Target, a glutaredoxin domain-containing protein from the TACK group (possibly a single domain of it): MVTKVKLYVSPQCPRCEVLKKALNEMGVKYDVLDISESDVMADLVMKDIFLTETPALELGNRFFYAEDLFNGDKLLIDKLREILKSKEEG

Starting nanobody: EVQLVESGGGLVQPGGSLTLSCAASGFTIRDYLMAWYRQAPGKKRELVAFIMPDGSPRYMDSVKGRFTISRDNAKNSVYLQMNSLRAEDTAVYYCAALNLRYREKSWGQGTLVTVSS

Backbone model:
């Protein structure tokens, strides 16, 4: 099973909860990182990632912003499945 | 017009100190994350330190305890106090304003710091 999925969240984030539920239903293991924590934000800045909206997903060396995963408040479930499949490249 | 102008670079002996300054014009730094980067010959530009709008600083491990970043919103300026300088600190130092909303960095022209006997 491929690992190293990171889910970036913030307080009071309904879309973050939607994405968590989707990932849980798909059996995906992930770490939760809250961008309101200074160390989390600092690590992102150190990677040249400028994140002001949540949720976001980091899969290995790939990063997906909220606008990549949602249309408004609606999770793009087919795109999410496609993204998660590609992390299993051999 | 947005501009960042660095100053204070120069030649200094190992163990010495320098203060770098960055004056901003065309915008107010108050709400920006301000940062110092550096680029040594043949290397990629790397983050050194940044300071949040609320004044909270962060440092890369290589400079922690030796460098201090600060901001003065009234003077629209950012500073990097560099103490206990080492040869590996030799680089062009760049001030940056990080616009997190638009995922952009604005750069200054850089100031050269050379640490050499």
């Amino acid at each position: 099973m491929v690992t190293k999925v990171k889910l970036y969240v913030s307080p009071q984030c309904p879309r973050c909860e939607v994405l968590k539920k989707a990932l849980n239903e798909m059996g995906v293991k992930y770490d939760v990182l809250d961008i309101s924590e200074s160390d989390v934000m600092a690590d992102l800045v150190m990677k040249d990632i400028f994140l002001t909206e949540t949720p976001a997903l980091e899969l290995g060396n790939r990063f997906f912003y909220a606008e990549d995963l949602f249309n408004g408040d609606k999770l793009l479930i087919d795109k999410l499945r496609e993204i998660l499949k590609s992390k299993e490249e051999g | 017009e947005v501009q960042l102008v660095e100053s204070g670079g120069g030649l200094v002996q190992p163990g010495g100190s320098l203060t770098l300054s960055c004056a901003a014009s065309g915008f107010t730094i108050r709400d920006y994350l301000m940062a110092w980067y550096r680029q040594a010959p043949g290397k990629k530009r790397e983050l050194v330190a940044f300071i949040m709008p609320d004044g909270s600083p962060r440092y890369m491990d290589s400079v922690k305890g030796r460098f201090t970043i600060s901001r003065d919103n009234a003077k629209n300026s950012v500073y990097l106090q560099m103490n206990s300088l080492r040869a590996e600190d030799t680089a062009v130092y760049y001030c940056a304003a990080l616009n997190l909303r638009y995922r952009e960095k604005s750069w200054g022209q850089g100031t050269l710091v050379t640490v050499s006997s």

The site combined a helix carrying target Ala42, Val45 and Met46 with a loop carrying Asp48 and Phe50, and extended to Tyr65 and Glu67. The starting binder met the helix with CDR2 and framework residues, and the remainder with CDR3. Numbering is sequential along each chain, and both chains have a Phe50. All structures and binding effects described here were computed, not measured. Each trial was made on the baseline, the best design up to that point.

## Trial 1

S56I, R58D and R101S were predicted to reduce binding and were dropped. No reliable pose emerged. Of the original binder residues, only Arg58 had packed appreciably, against target Ala42. An aspartate there may have been repelled by target Asp39, although this substitution was not isolated.

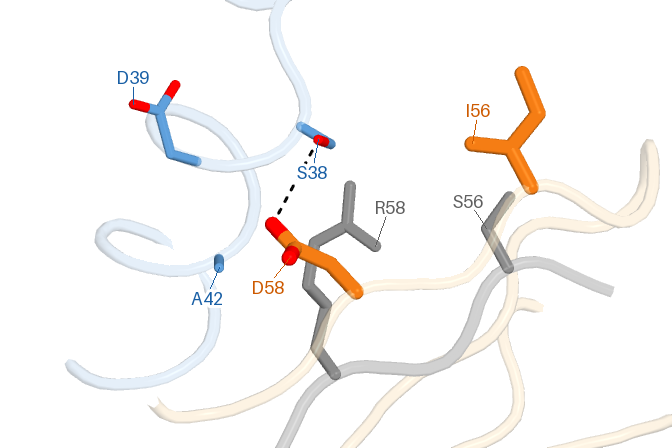
R58D and S56I beside target Ser38, Asp39 and Ala42, with old side chains gray, new ones orange and target residues blue. Each close-up shows one of several predicted models, with close polar atoms joined by dashes; the text counts only contacts that most of the models share.

## Trial 2

Against the baseline, I29V was predicted to give a better binder and was kept. Neither side chain at this CDR1 position made a lasting target contact. Binder Arg58 gained a salt bridge to target Asp39, suggesting an indirect effect.

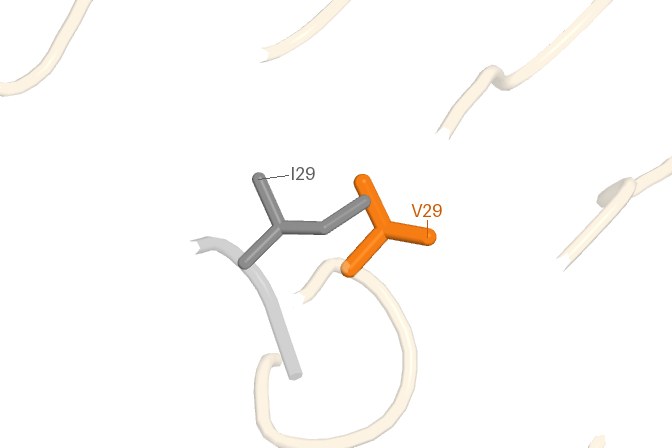
I29V, with no target residue near enough to draw.

## Trial 3

With P57I, R58Y and K105R in place, the binder was expected to outperform the baseline, and all were retained. Binder Ile57 formed a backbone hydrogen bond to target Ser38. Tyr58 kept the arginine's packing against target Ala42 and Met46 but gave up its polar bonds to Ser38 and Asp39; a ring plausibly suited that nonpolar patch. Arg105 preserved the lysine's contacts with target Asp48 and Phe50. Binder Phe50 exchanged target Val45 and Met46 for Met41.

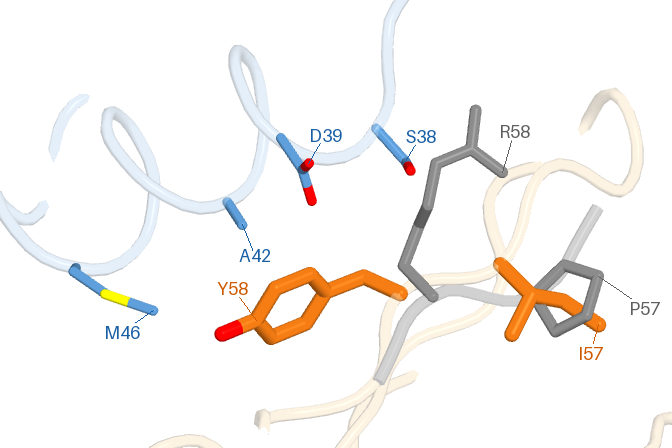
R58Y and P57I near target Ser38, Asp39, Ala42 and Met46, with the old binder overlaid on the new pose.

## Trial 4

For R30S with I57P, the prediction was greatly reduced binding, and both were discarded. The complex could not be modelled confidently. Binder Arg30 had made no steady contact, whereas Ile57 had bonded to target Ser38. Proline restricts the backbone and lacks an amide hydrogen, so it may have prevented that bond.

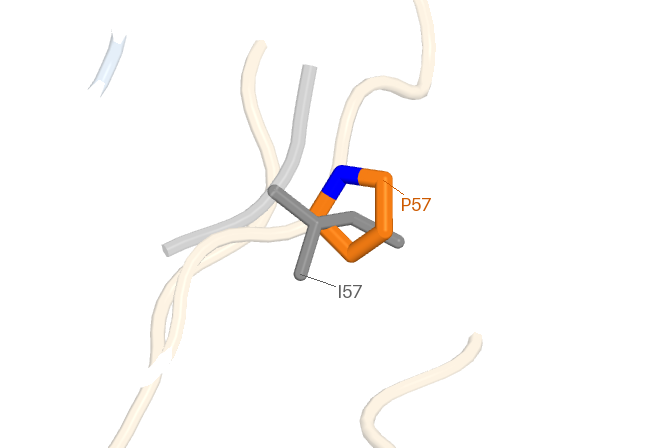
I57P overlaid on the earlier pose, with no target residue within drawing range.

## Trial 5

F50W, M52L and L100F left a far poorer predicted binder, with no dependable pose, and the baseline stood. Binder Phe50 and Met52 had both rested against target Met41, and Leu100 against target Phe50. All three replacements were hydrophobic, which suggests that shape mattered.

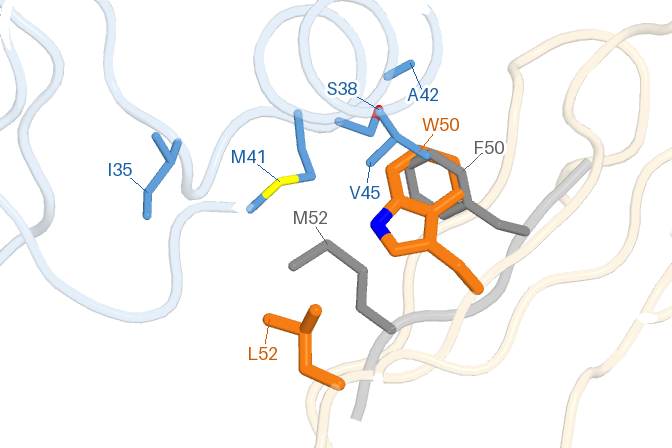
F50W and M52L near target Ile35, Ser38, Met41, Ala42 and Val45.

## Trial 6

Carrying R101S alone, the binder roughly matched the baseline in predicted binding, and the substitution was not adopted. Arginine and serine both merely grazed target Thr52, so the charge appeared dispensable.

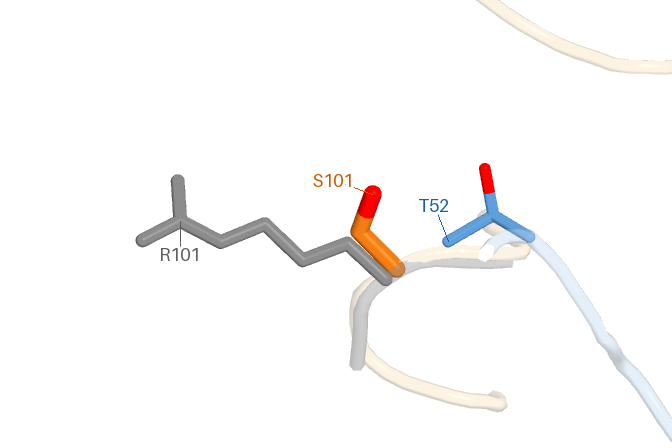
R101S beside target Thr52.

## Trial 7

L33F, L98W and E104L were computed to weaken binding sharply and were rejected. Binder Phe33 packed against target Met41, Trp98 kept the leucine's contacts with target Val45 and Phe50, and Leu104 made no steady contact. However, the bond to target Ser38 disappeared, as did packing by Tyr58 on target Met46 and Leu100 on target Phe50. The larger rings may have displaced their neighbours.

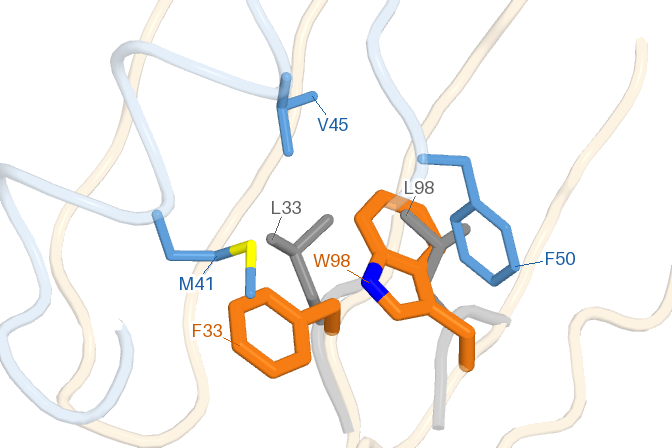
L98W and L33F near target Met41, Val45 and Phe50, with the old binder overlaid on the new pose.

## Trial 8

Relative to the baseline, F50R, R103H and R105L were predicted to yield a much poorer binder and were set aside. No credible pose was obtained. The variant removed the arginines that had paired with target Glu67 and Asp48, and put a charge where binder Phe50 had met nonpolar target Met41 and Ala42. Either could have been costly.

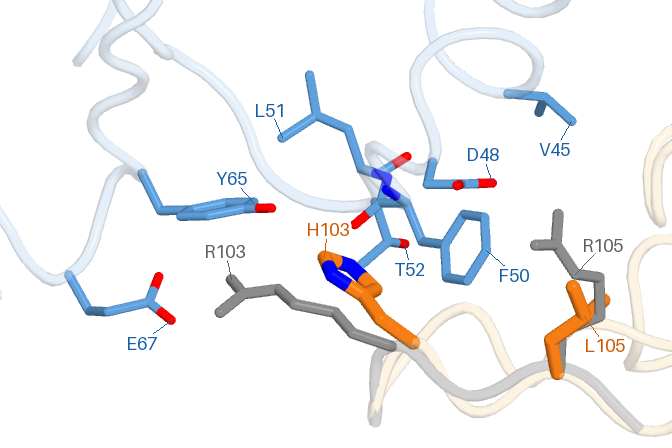
R103H and R105L overlaid on the earlier pose, near target Asp48, Phe50, Tyr65 and Glu67.

## Trial 9

With L33V, L98I and L100N, modelled binding fell far below the baseline, which was retained. The variant's pose was uncertain. Binder Leu98 and Leu100 had both contacted target Phe50, while Leu33 had brushed the helix. Polar asparagine may have covered that ring poorly, but its share of the loss was unresolved.

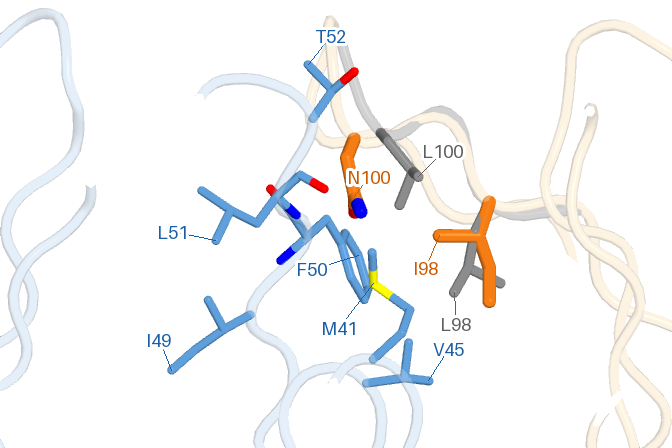
L100N and L98I overlaid on the earlier pose, near target Met41, Val45, Phe50 and Thr52.

## Trial 10

L98I and Y102R were predicted to enhance binding and were carried forward. Binder Ile98 kept the contact with target Phe50 but lost that with Val45, and position 102 made no stable contact before or after. These contacts did not explain the gain.

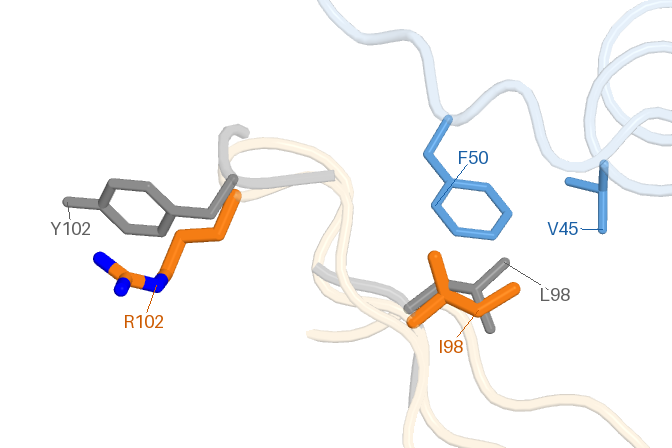
L98I and Y102R with target Val45 and Phe50.

## Trial 11

I57T, Y58R and I98L gave a far poorer computed binder, lacking a reliable pose, and were dropped. They altered the binder residue bonded to target Ser38 and removed the ring lying on target Ala42 and Met46. Arg58 and Leu98 had both occurred in earlier baselines, so Thr57 or the new context may have been responsible.

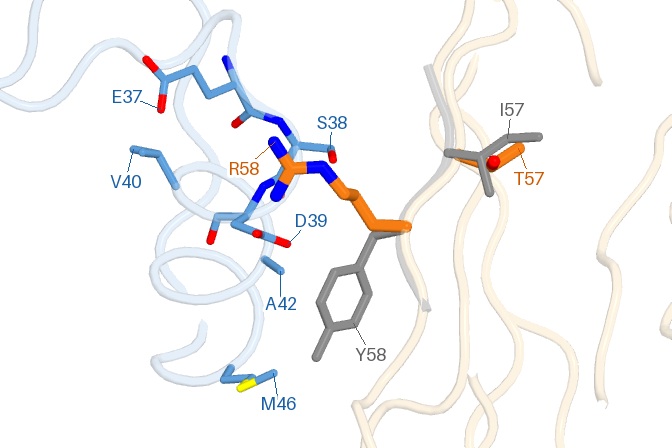
Y58R and I57T overlaid on the earlier pose, near target Ser38, Asp39, Ala42 and Met46.

## Trial 12

With R103W and E104I in place, the binder was expected to underperform the baseline by a wide margin, and neither was kept. Binder Arg103 had packed against target Phe50 and Tyr65 and paired with Glu67. In a shifted pose, Trp103 instead contacted target Met41, Leu44, Val45, Phe50 and Leu51, while Ile104 stayed clear. The added packing apparently could not offset losing the salt bridge and the bond to target Ser38.

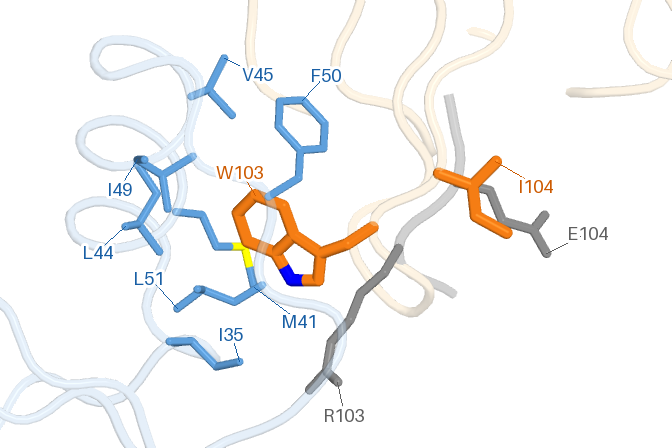
R103W and E104I near target Met41, Leu44, Val45, Phe50 and Leu51, with the old binder overlaid on the new pose.

## Trial 13

The prediction for F50W, Y58F and R103S was a large loss of binding, so the baseline stood. No trustworthy pose resulted. Serine could not reproduce the salt bridge from binder Arg103 to target Glu67, but both binder rings on target Ala42 changed too, leaving the cause open.

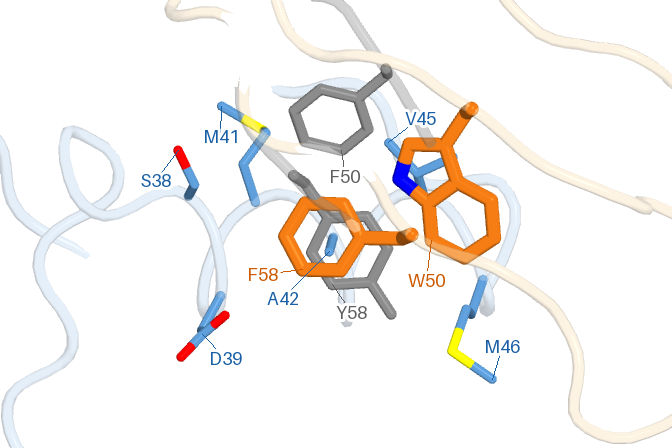
F50W and Y58F near target Ser38, Met41, Ala42 and Met46.

## Trial 14

Against the baseline, L33Y, I98M and L100W were predicted to make a much poorer binder and were rejected. All three new side chains reached target Phe50; Tyr33 also hydrogen-bonded to the backbone of target Leu51, and Trp100 to target Thr52. Yet the pose moved, separating binder Ile57 from target Ser38, Tyr58 from target Met46 and Arg103 from target Phe50. The extra bulk seemingly cost more than it supplied.

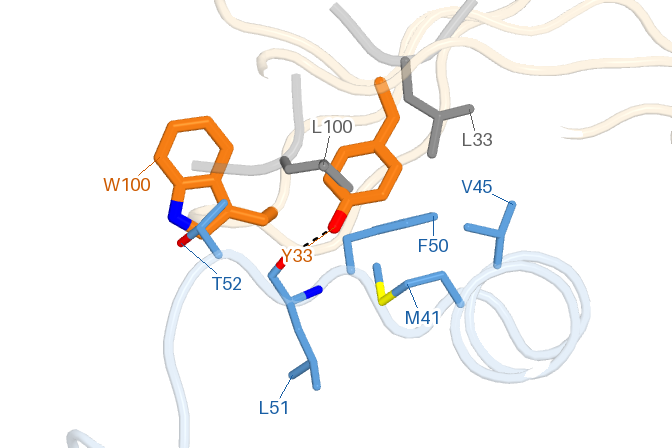
L33Y and L100W near target Met41, Val45, Phe50, Leu51 and Thr52.

## Trial 15

Bearing Y58I and R103L, the binder fell well short of the baseline in predicted binding, and both were discarded. The pose shifted, with binder Ile58 retaining target Met46 but not Ala42. Leu103 contacted target Ile35 in place of Phe50, Tyr65 and Glu67, again consistent with arginine helping to position CDR3.

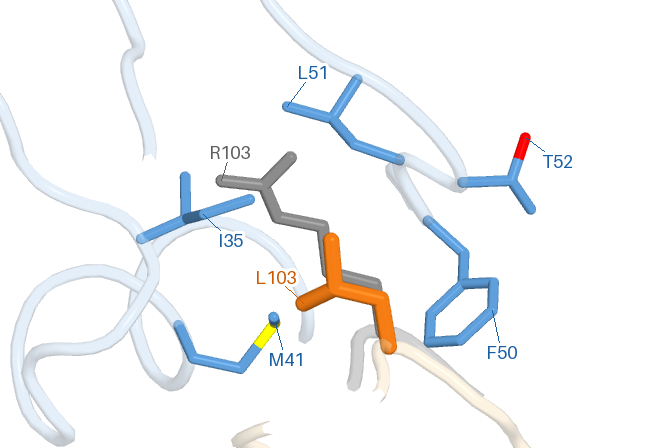
R103L near target Ile35, Met41 and Phe50, with the old binder overlaid on the new pose.

## Trial 16

R30S, D54S and R101S were computed to enhance binding and were adopted. Binder positions 30 and 54 remained without steady contacts, and position 101 still only skimmed target Thr52. Binder Leu100 gained packing against target Met41. Because R101S alone had been about neutral on an earlier baseline, the benefit may have come indirectly from the other serines or the combination.

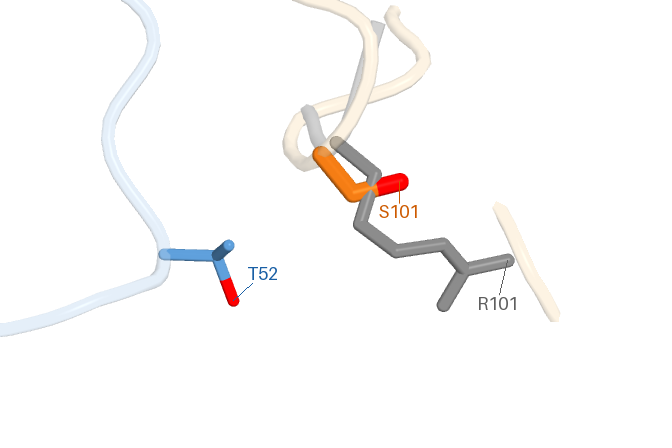
R101S next to target Thr52.

## Trial 17

F50W, Y58G and E104R were predicted to leave a far poorer binder and were not kept. Binder Trp50 held only target Ala42, whereas phenylalanine had also reached Ser38 and Met41. Gly58 and Arg104 made no steady contact. Binder Met60 picked up target Met46, but Ile57 lost its backbone bond and Leu100 its contact with target Met41. Enlarging one ring and deleting the other probably spoiled the fit against the helix.

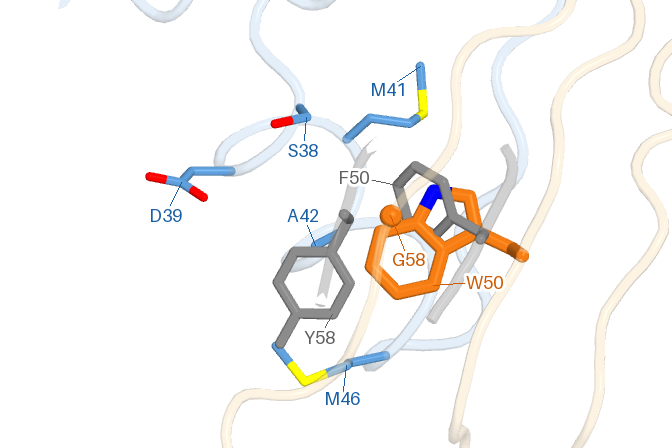
F50W and Y58G near target Ser38, Asp39, Met41, Ala42 and Met46.

## Resulting design

The best design came from trial 16: EVQLVESGGGLVQPGGSLTLSCAASGFTVSDYLMAWYRQAPGKKRELVAFIMPSGSIYYMDSVKGRFTISRDNAKNSVYLQMNSLRAEDTAVYYCAAINLSRRERSWGQGTLVTVSS

It carried I29V, R30S, D54S, P57I, R58Y, L98I, R101S, Y102R and K105R. It was predicted to bind far better than the starting nanobody, with a confidently modelled interface.

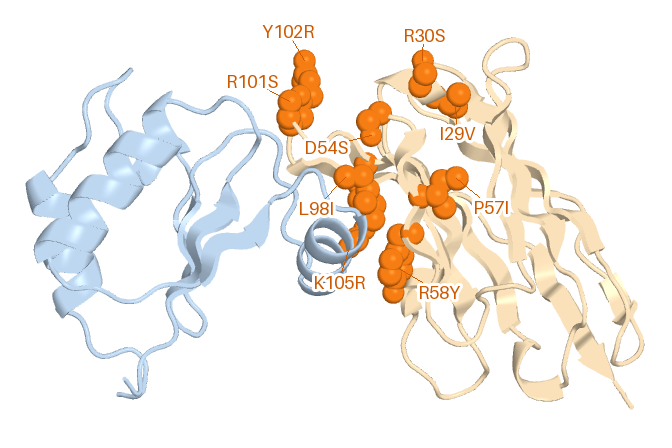
The final complex, with the target pale blue, the binder pale orange and side chains differing from the start as orange spheres.

Along the target helix, the predictions favored closely fitted hydrophobic side chains: binder Phe50 and Met52 on target Met41, and binder Leu47 and Tyr58 on target Ala42 and Met46. They also favored binder Ile57, with its backbone bond to target Ser38. Around target Phe50, they favored medium-sized aliphatic residues at binder positions 98 and 100, and arginines at 103 and 105 that packed against the ring while pairing with target Glu67 and Asp48, respectively.

They disfavored variants with tryptophan at binder position 50, proline at 57, aromatic bulk at 33, 98 or 100, or replacement of Tyr58 or Arg103, although each was tested only alongside other substitutions. Preserving both contact patches while varying peripheral positions fared better in the predictions than adding contacts that moved the pose.